Side-chain changes in a nanobody designed against phosphoribosylformylglycinamidine cyclo-ligase

An isoleucine on a helix of phosphoribosylformylglycinamidine cyclo-ligase, a purine biosynthesis enzyme from Gammaproteobacteria, offered a hydrophobic patch amid polar neighbours, and a designed nanobody was modelled against it. All structures and binding effects described here were computed, not measured.

Target sequence: MKKNKNRLTYKKSGVDIAKASSLISVLKDKRKRSGVLSGIGGFASLFAIDNKKYKNPVIVCGTDGVGTKLKLATLLNQHNSIGQDLLAMCVNDVITTGADPILFLDYLATGSINLKIHKTVLKGIKSACDKHNFILIGGETAEMPGMYSKNDYDLAGFCVGLVDKKNILIKKM

Starting nanobody: QVQLVESGGGLVQVGGSLRLSCVVSGSDSNLLYIGWYRQAPGKRREMVADIDIADRTEYAGSVKGRFTISRDNAKKTSYLQMNNVKPEDTGVYYCRLLRGGVYWGQGTQVTVSS

Computed backbone of the complex, before any changes:
Amino acid sequence: MKKNKNRLTYKKSGVDIAKASSLISVLKDKRKRSGVLSGIGGFASLFAIDNKKYKNPVIVCGTDGVGTKLKLATLLNQHNSIGQDLLAMCVNDVITTGADPILFLDYLATGSINLKIHKTVLKGIKSACDKHNFILIGGETAEMPGMYSKNDYDLAGFCVGLVDKKNILIKKM
Amino acid sequence: QVQLVESGGGLVQVGGSLRLSCVVSGSDSNLLYIGWYRQAPGKRREMVADIDIADRTEYAGSVKGRFTISRDNAKKTSYLQMNNVKPEDTGVYYCRLLRGGVYWGQGTQVTVSS
Repeated sequence: MKKNKNRLTYKKSGVDIAKASSLISVLKDKRKRSGVLSGIGGFASLFAIDNKKYKNPVIVCGTDGVGTKLKLATLLNQHNSIGQDLLAMCVNDVITTGADPILFLDYLATGSINLKIHKTVLKGIKSACDKHNFILIGGETAEMPGMYSKNDYDLAGFCVGLVDKKNILIKKM
Repeated sequence: QVQLVESGGGLVQVGGSLRLSCVVSGSDSNLLYIGWYRQAPGKRREMVADIDIADRTEYAGSVKGRFTISRDNAKKTSYLQMNNVKPEDTGVYYCRLLRGGVYWGQGTQVTVSS
């Protein structure tokens, strides 16, 4: 006799795959974005550099986390601006080198997915990217019971920009 | 393609006020990081004010409290409000946009006289 569906009874370990998929759906972008070969939902994010615009391209990366503002957002139950704040911190590090900010990736970790709160956070990130024509090209949402309290979440971002080597701003005052 | 045009310069008396404008054309993008610089005769071009993507501002110590930078992304324009001007504020004022390198305007002359 062969294996059947009842041998999959151990598939729940505090991770809600349906909630995670529902959460990610707010980030989907049906627009075709120049240079994107693989975006959200793929195994990795793939972006083709325009070698007509950048003859000697330099990749510029900025990363940051929201930090203690997460405590305030939770205490006040106000989550609509935290994604915009994250984006600004990451993007400013890239812009000040002279680079064009192009790509953004996020990392959201929580003890338990709360669709209302976490969709609000991710929509804020997506909206901020759309406002400035940045590409939210990838990211991660992790449900980590035991590492985070049920009502806690952590949020980090990563901005990738491009600049032609001759246009890098060195020794910016 | 991208062009920056300053306006609003001119002659102003000590203690007076002047408002400079910088209109950016040739792009539909928001002004993510834009600022104002100035150059007096025989001196290096120096930063006056910057405004970043999050509307955070930075000022040279010599103008702090007297000048205010602002931005209107709908009009693709940055403003520099100059109050209580001093003779040392005399110079050519340039706007600077950071976007895949740096873009400068041609400048507008400000002359402070008694």

Residues are numbered sequentially along each chain, not by an antibody scheme. That isoleucine, target I95, was contacted by binder L32 and Y33 from CDR1 and L98 from CDR3. Binder L32 also reached target P101, H132 and F134. CDR2 lay against the helix bearing target A88, V91 and N92, while the CDR3 backbone met a loop at target G98. Each variant was built on the running best and compared with it.

The first variant was Y33->R + G101->Y. Binder Y33 had rested on target I95 and T96, and binder G101 had made a backbone hydrogen bond with target G98. The pair was predicted to be very damaging, and no reliable pose emerged. A ring may not fit where two backbones approach so closely, although the arginine could also have contributed.

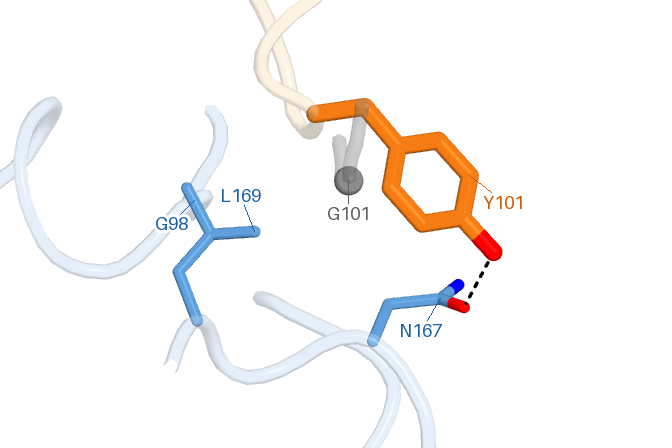
Binder G101->Y near target G98, N167 and L169, with the old side chain gray, the new one orange and target residues blue. Each close-up shows one of several predicted models, with close polar atoms joined by dashes; the text counts only contacts that most of the models share.

Next came I53->L + V102->E. In CDR2, I53 had nestled among target A88, V91, H132 and F134, while V102 in CDR3 had touched target L169. These changes were predicted to be tolerated, without a gain, so the starting design stayed. Leucine kept the same partners and added target L87, glutamate still lay against L169, and binder Y33 lost touch with target T96. The hydrophobic pocket apparently accepted either isomer here.

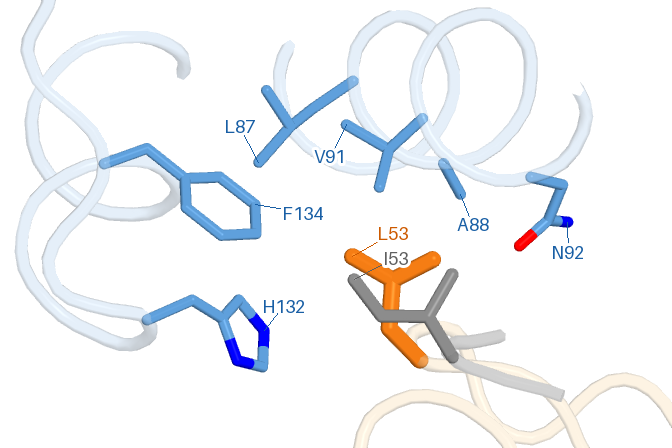
Binder I53->L among target L87, A88, V91, N92, H132 and F134.

N30->W replaced a CDR1 asparagine that had hydrogen-bonded to target H132 and the backbone of target K131. The variant was a poorer predicted binder and could not be placed with confidence. A bulky indole probably could not reproduce the bonds of a compact amide, which both donates and accepts.

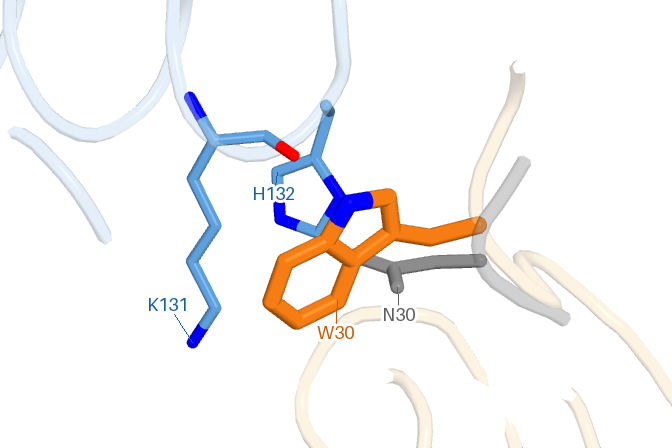
Binder N30->W beside target K131 and H132.

D52->N + A54->L altered CDR2, where D52 had leaned on and hydrogen-bonded to target N92, and A54 had only grazed target A88. This variant was expected to be a weaker binder. With no dependable pose, the cause stayed unclear: leucine may have crowded the helix, or the amide may have suited N92 less well.

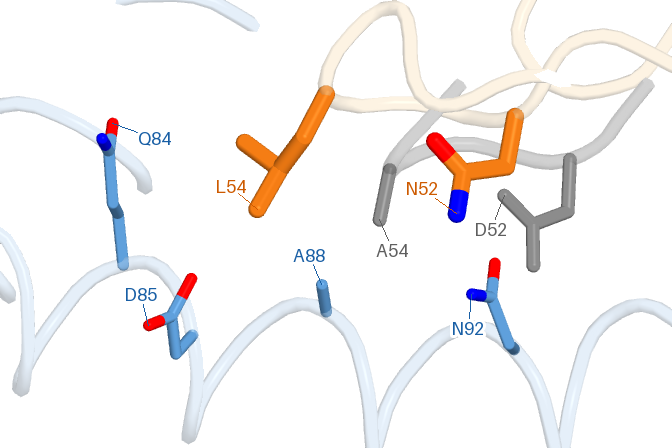
Binder D52->N + A54->L with target Q84, D85, A88 and N92.

In Y33->Q + D50->Q, glutamines replaced the tyrosine covering target I95 and T96 and a CDR2 aspartate that had no consistent target contact. The variant was less likely to bind, by the model, and its position was uncertain. Glutamine may have covered I95 poorly, or D50 may have mattered within the nanobody itself.

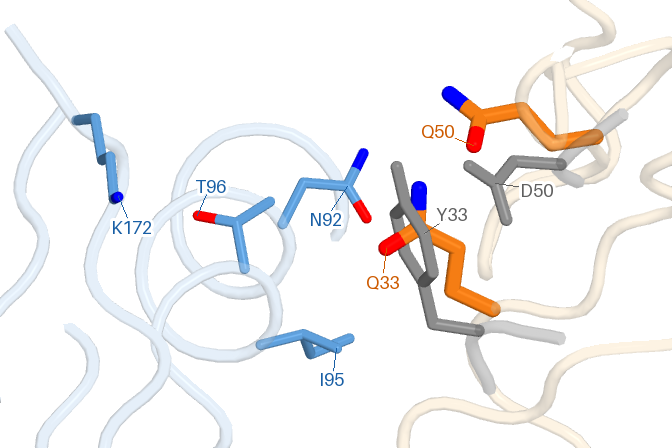
Binder Y33->Q + D50->Q with target N92, I95, T96 and K172.

Y33->N + G100->R changed that tyrosine along with a CDR3 glycine whose backbone had bonded to target G98 and D100. The result was predicted to bind far more weakly, with no convincing arrangement of the complex. Arginine might seem a natural partner for D100, but its bulk may have disturbed the backbone pairing. The short asparagine may equally have left I95 uncovered.

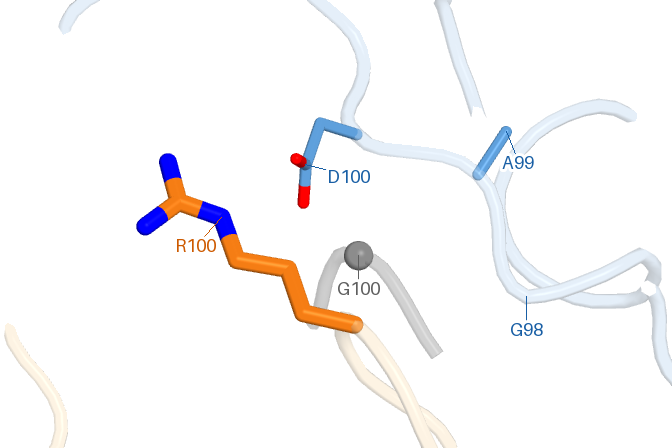
Binder G100->R near target G98, A99 and D100.

L98->W + G100->S acted on CDR3, at the leucine touching target I95 and L169 and the glycine bonded to target G98 and D100. The pair was predicted to be advantageous and became the running best. Tryptophan lay on I95 and T96. Serine kept the backbone bonds, added another to target N167, and hydrogen-bonded to D100 through its side chain. A broad ring and a small hydroxyl both plausibly suited this surface, but their contributions could not be separated.

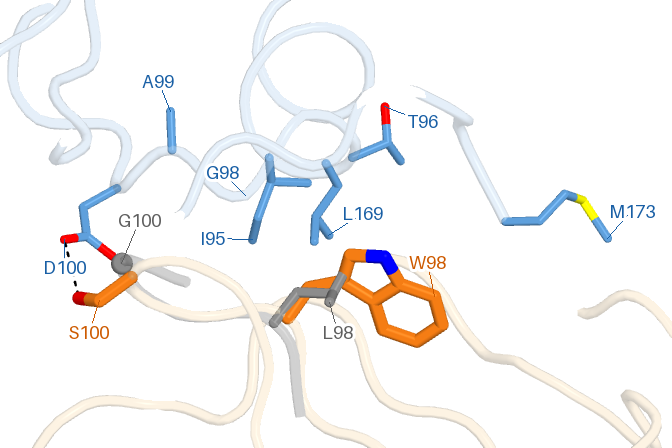
Binder L98->W + G100->S with target I95, T96, G98, A99, D100, L169 and M173.

From there, W98->F + G101->N exchanged the indole on target I95 and T96 and the glycine paired with target G98. The variant was a much poorer predicted binder and lacked a reliable pose. The smaller ring may have covered less surface, though this was also another setback involving a side chain at binder position 101.

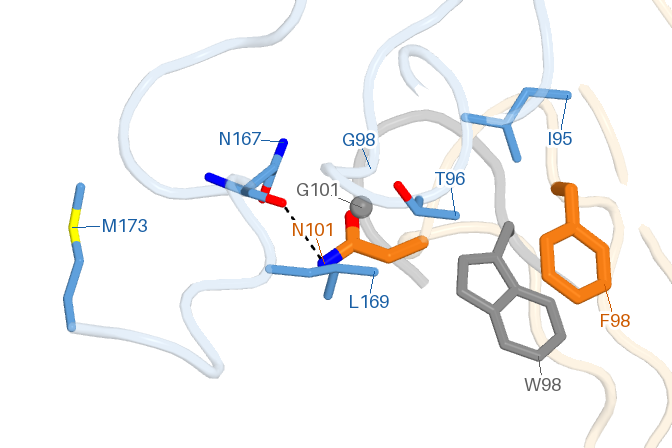
Binder W98->F + G101->N with target I95, T96, G98, N167, L169 and M173.

G101->M changed only the glycine whose backbone met target G98. It was predicted to be severely damaging, and the complex could not be modelled confidently. Even a flexible side chain seemed unwelcome, perhaps for lack of room or because the loop needed backbone angles that glycine adopts most easily.

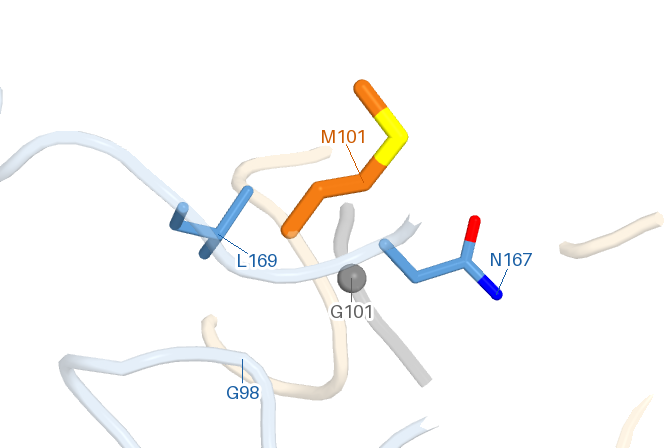
Binder G101->M near target G98, N167 and L169.

Y33->K put lysine in place of the CDR1 ring lying on target I95 and T96. This variant was predicted to bind more tightly and became the running best. Lysine retained the contact with I95, presumably through its methylene chain, which can cover a hydrophobic surface while leaving the amine free. No new contact explained the gain. The ring was evidently dispensable here, and the earlier arginine, glutamine and asparagine could not be judged apart from their companion changes.

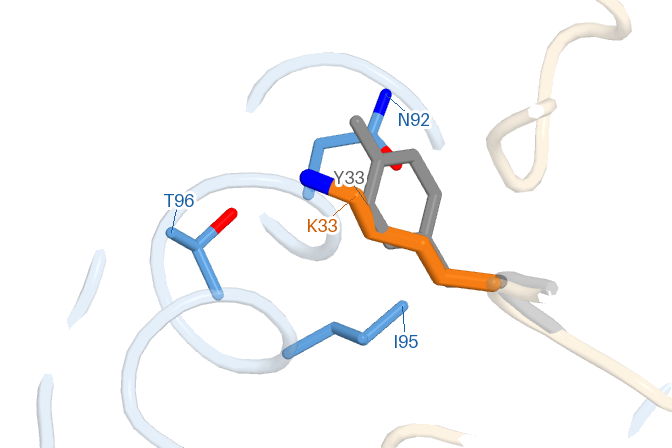
Binder Y33->K beside target N92, I95 and T96.

The next variant was I53->L + R96->Q. Binder I53 had filled the pocket of target A88, V91, H132 and F134, with its backbone now bonded to target N92, while R96 in CDR3 had merely brushed target L169. The variant was far less likely to bind, by the model, and had no settled pose. Since leucine had been tolerated in an earlier background, suspicion fell on losing R96, which may have supported the loop. Its slight target contact did not explain the drop.

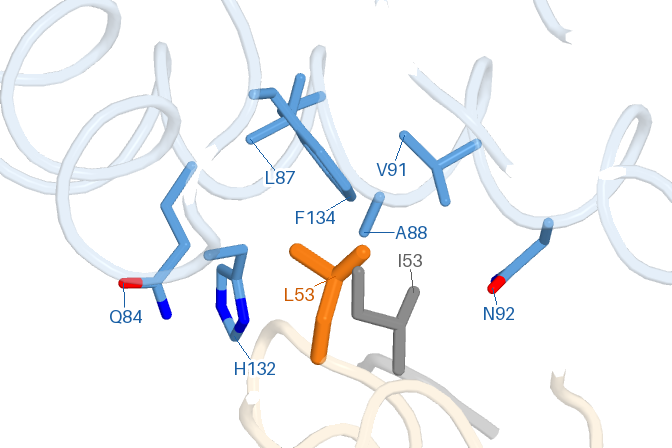
Binder I53->L among target Q84, L87, A88, V91, N92, H132 and F134.

R99->S + S100->G trimmed CDR3, where R99 had lightly touched target G98 and D100, and S100 had bonded to target G98, D100 and N167. This was expected to be a much weaker binder. The nanobody shifted, leaving S99 without a stable contact and G100 just grazing D100. Binder N30 lost its bond to target H132, L32 left target I95, and I53 traded target F134 for L87. Loosening CDR3 seemed to have unsettled the other loops too.

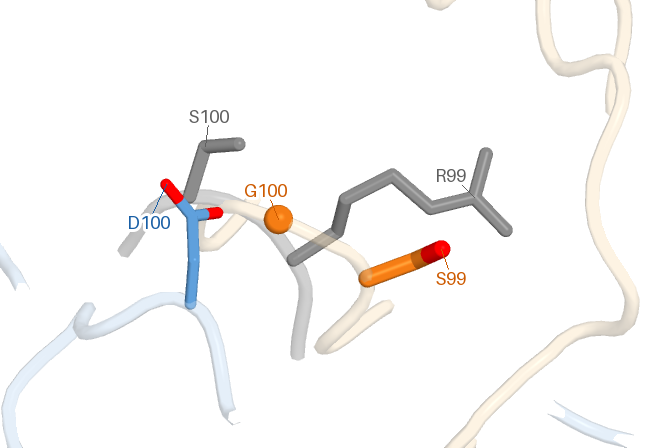
Binder R99->S + S100->G near target D100, with the old binder laid onto the new pose.

G101->S added a small polar side chain to the glycine bonded to target G98. The variant was predicted to bind much more weakly, and no trustworthy pose was found. With serine and methionine each unfavorable alone, the position appeared to need glycine itself.

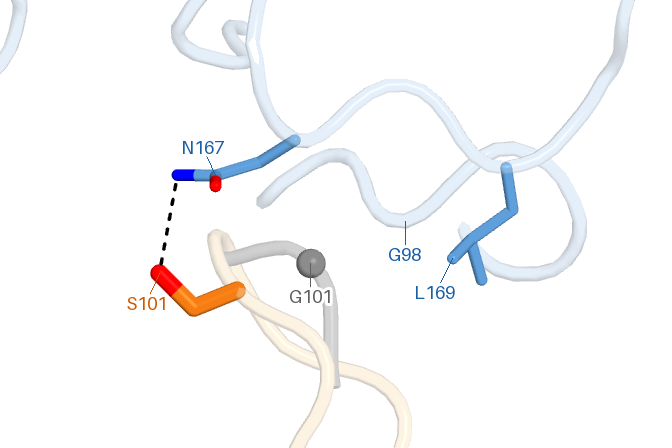
Binder G101->S near target G98, N167 and L169.

S100->L replaced the serine that had hydrogen-bonded to target G98, D100 and N167. The change was predicted to be highly damaging and left the placement uncertain. Leucine has no hydroxyl to offer D100, and its branched bulk probably obstructed the backbone contacts as well.

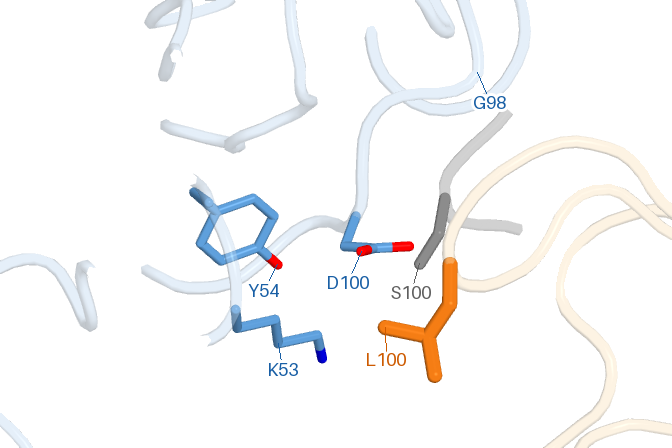
Binder S100->L near target K53, Y54, G98 and D100, with the variant laid onto the earlier design's pose.

D52->M + A54->P returned to the CDR2 aspartate bonded to target N92 and the alanine skimming target A88 and N92. The variant was a better predicted binder and became the running best. Methionine lay against N92 without the hydrogen bond, proline reached target Q84, and binder I53 lost contact with target F134. Nonpolar packing may have outweighed the lost bond, and proline may have stiffened the loop, but neither change was tested alone.

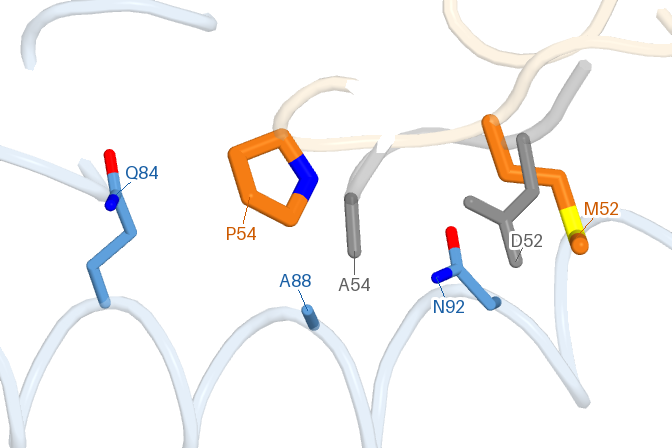
Binder D52->M + A54->P with target Q84, A88 and N92.

W98->L + S100->G restored the starting residues at these CDR3 positions. W98 by then covered target I95, T96 and L169, while S100 still bonded to target G98, D100 and N167. The variant was expected to be a far weaker binder. Leucine touched the same residues and glycine kept the backbone bonds, but the side-chain bond to D100 vanished, as did a bond that binder K33 had acquired to target T96. Those losses and leucine's smaller surface probably accounted for the decline together.

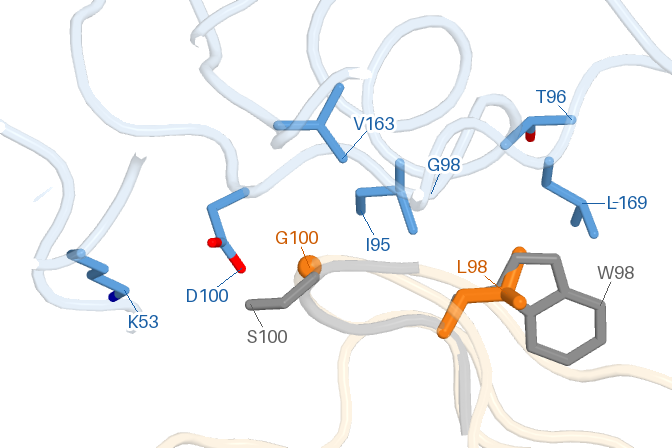
Binder W98->L + S100->G with target K53, I95, T96, G98, D100, V163 and L169.

The overall best design carried Y33->K + D52->M + A54->P + L98->W + G100->S. It was a far better predicted binder than the start, with a confidently modelled interface.

Final nanobody: QVQLVESGGGLVQVGGSLRLSCVVSGSDSNLLKIGWYRQAPGKRREMVADIMIPDRTEYAGSVKGRFTISRDNAKKTSYLQMNNVKPEDTGVYYCRLWRSGVYWGQGTQVTVSS

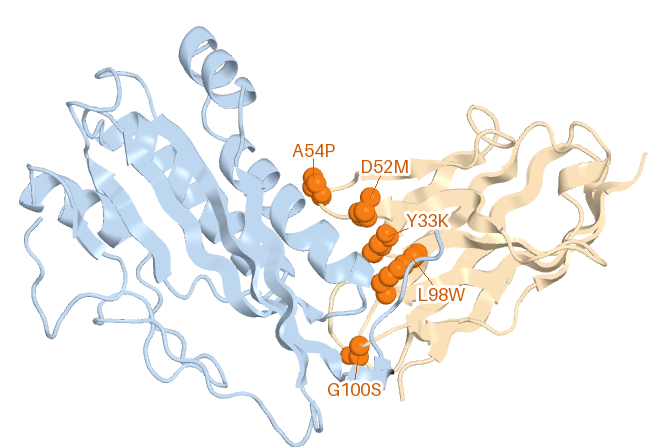
The final complex, with the target pale blue, the binder pale orange and side chains differing from the start as orange spheres.

For this target, the predictions favored covering I95 with binder L32, K33 and W98, with the lysine also bonding to target T96. They favored a small hydroxyl at binder position 100, facing target D100, and glycine at 101, so that the CDR3 backbone could pair with target G98. Tryptophan at 98 and serine at 100 were supported as a pair. Elsewhere, the preferred interface had a compact amide at binder position 30 for target K131 and H132, a branched hydrophobe at 53 for target A88, V91 and H132, and methionine at 52 together with proline at 54 along target N92 and Q84. The clearest things to avoid were a side chain at binder position 101 and bulk at 100 or 30. Replacing R96 or R99 also looked risky despite their slight contacts, although neither was changed alone.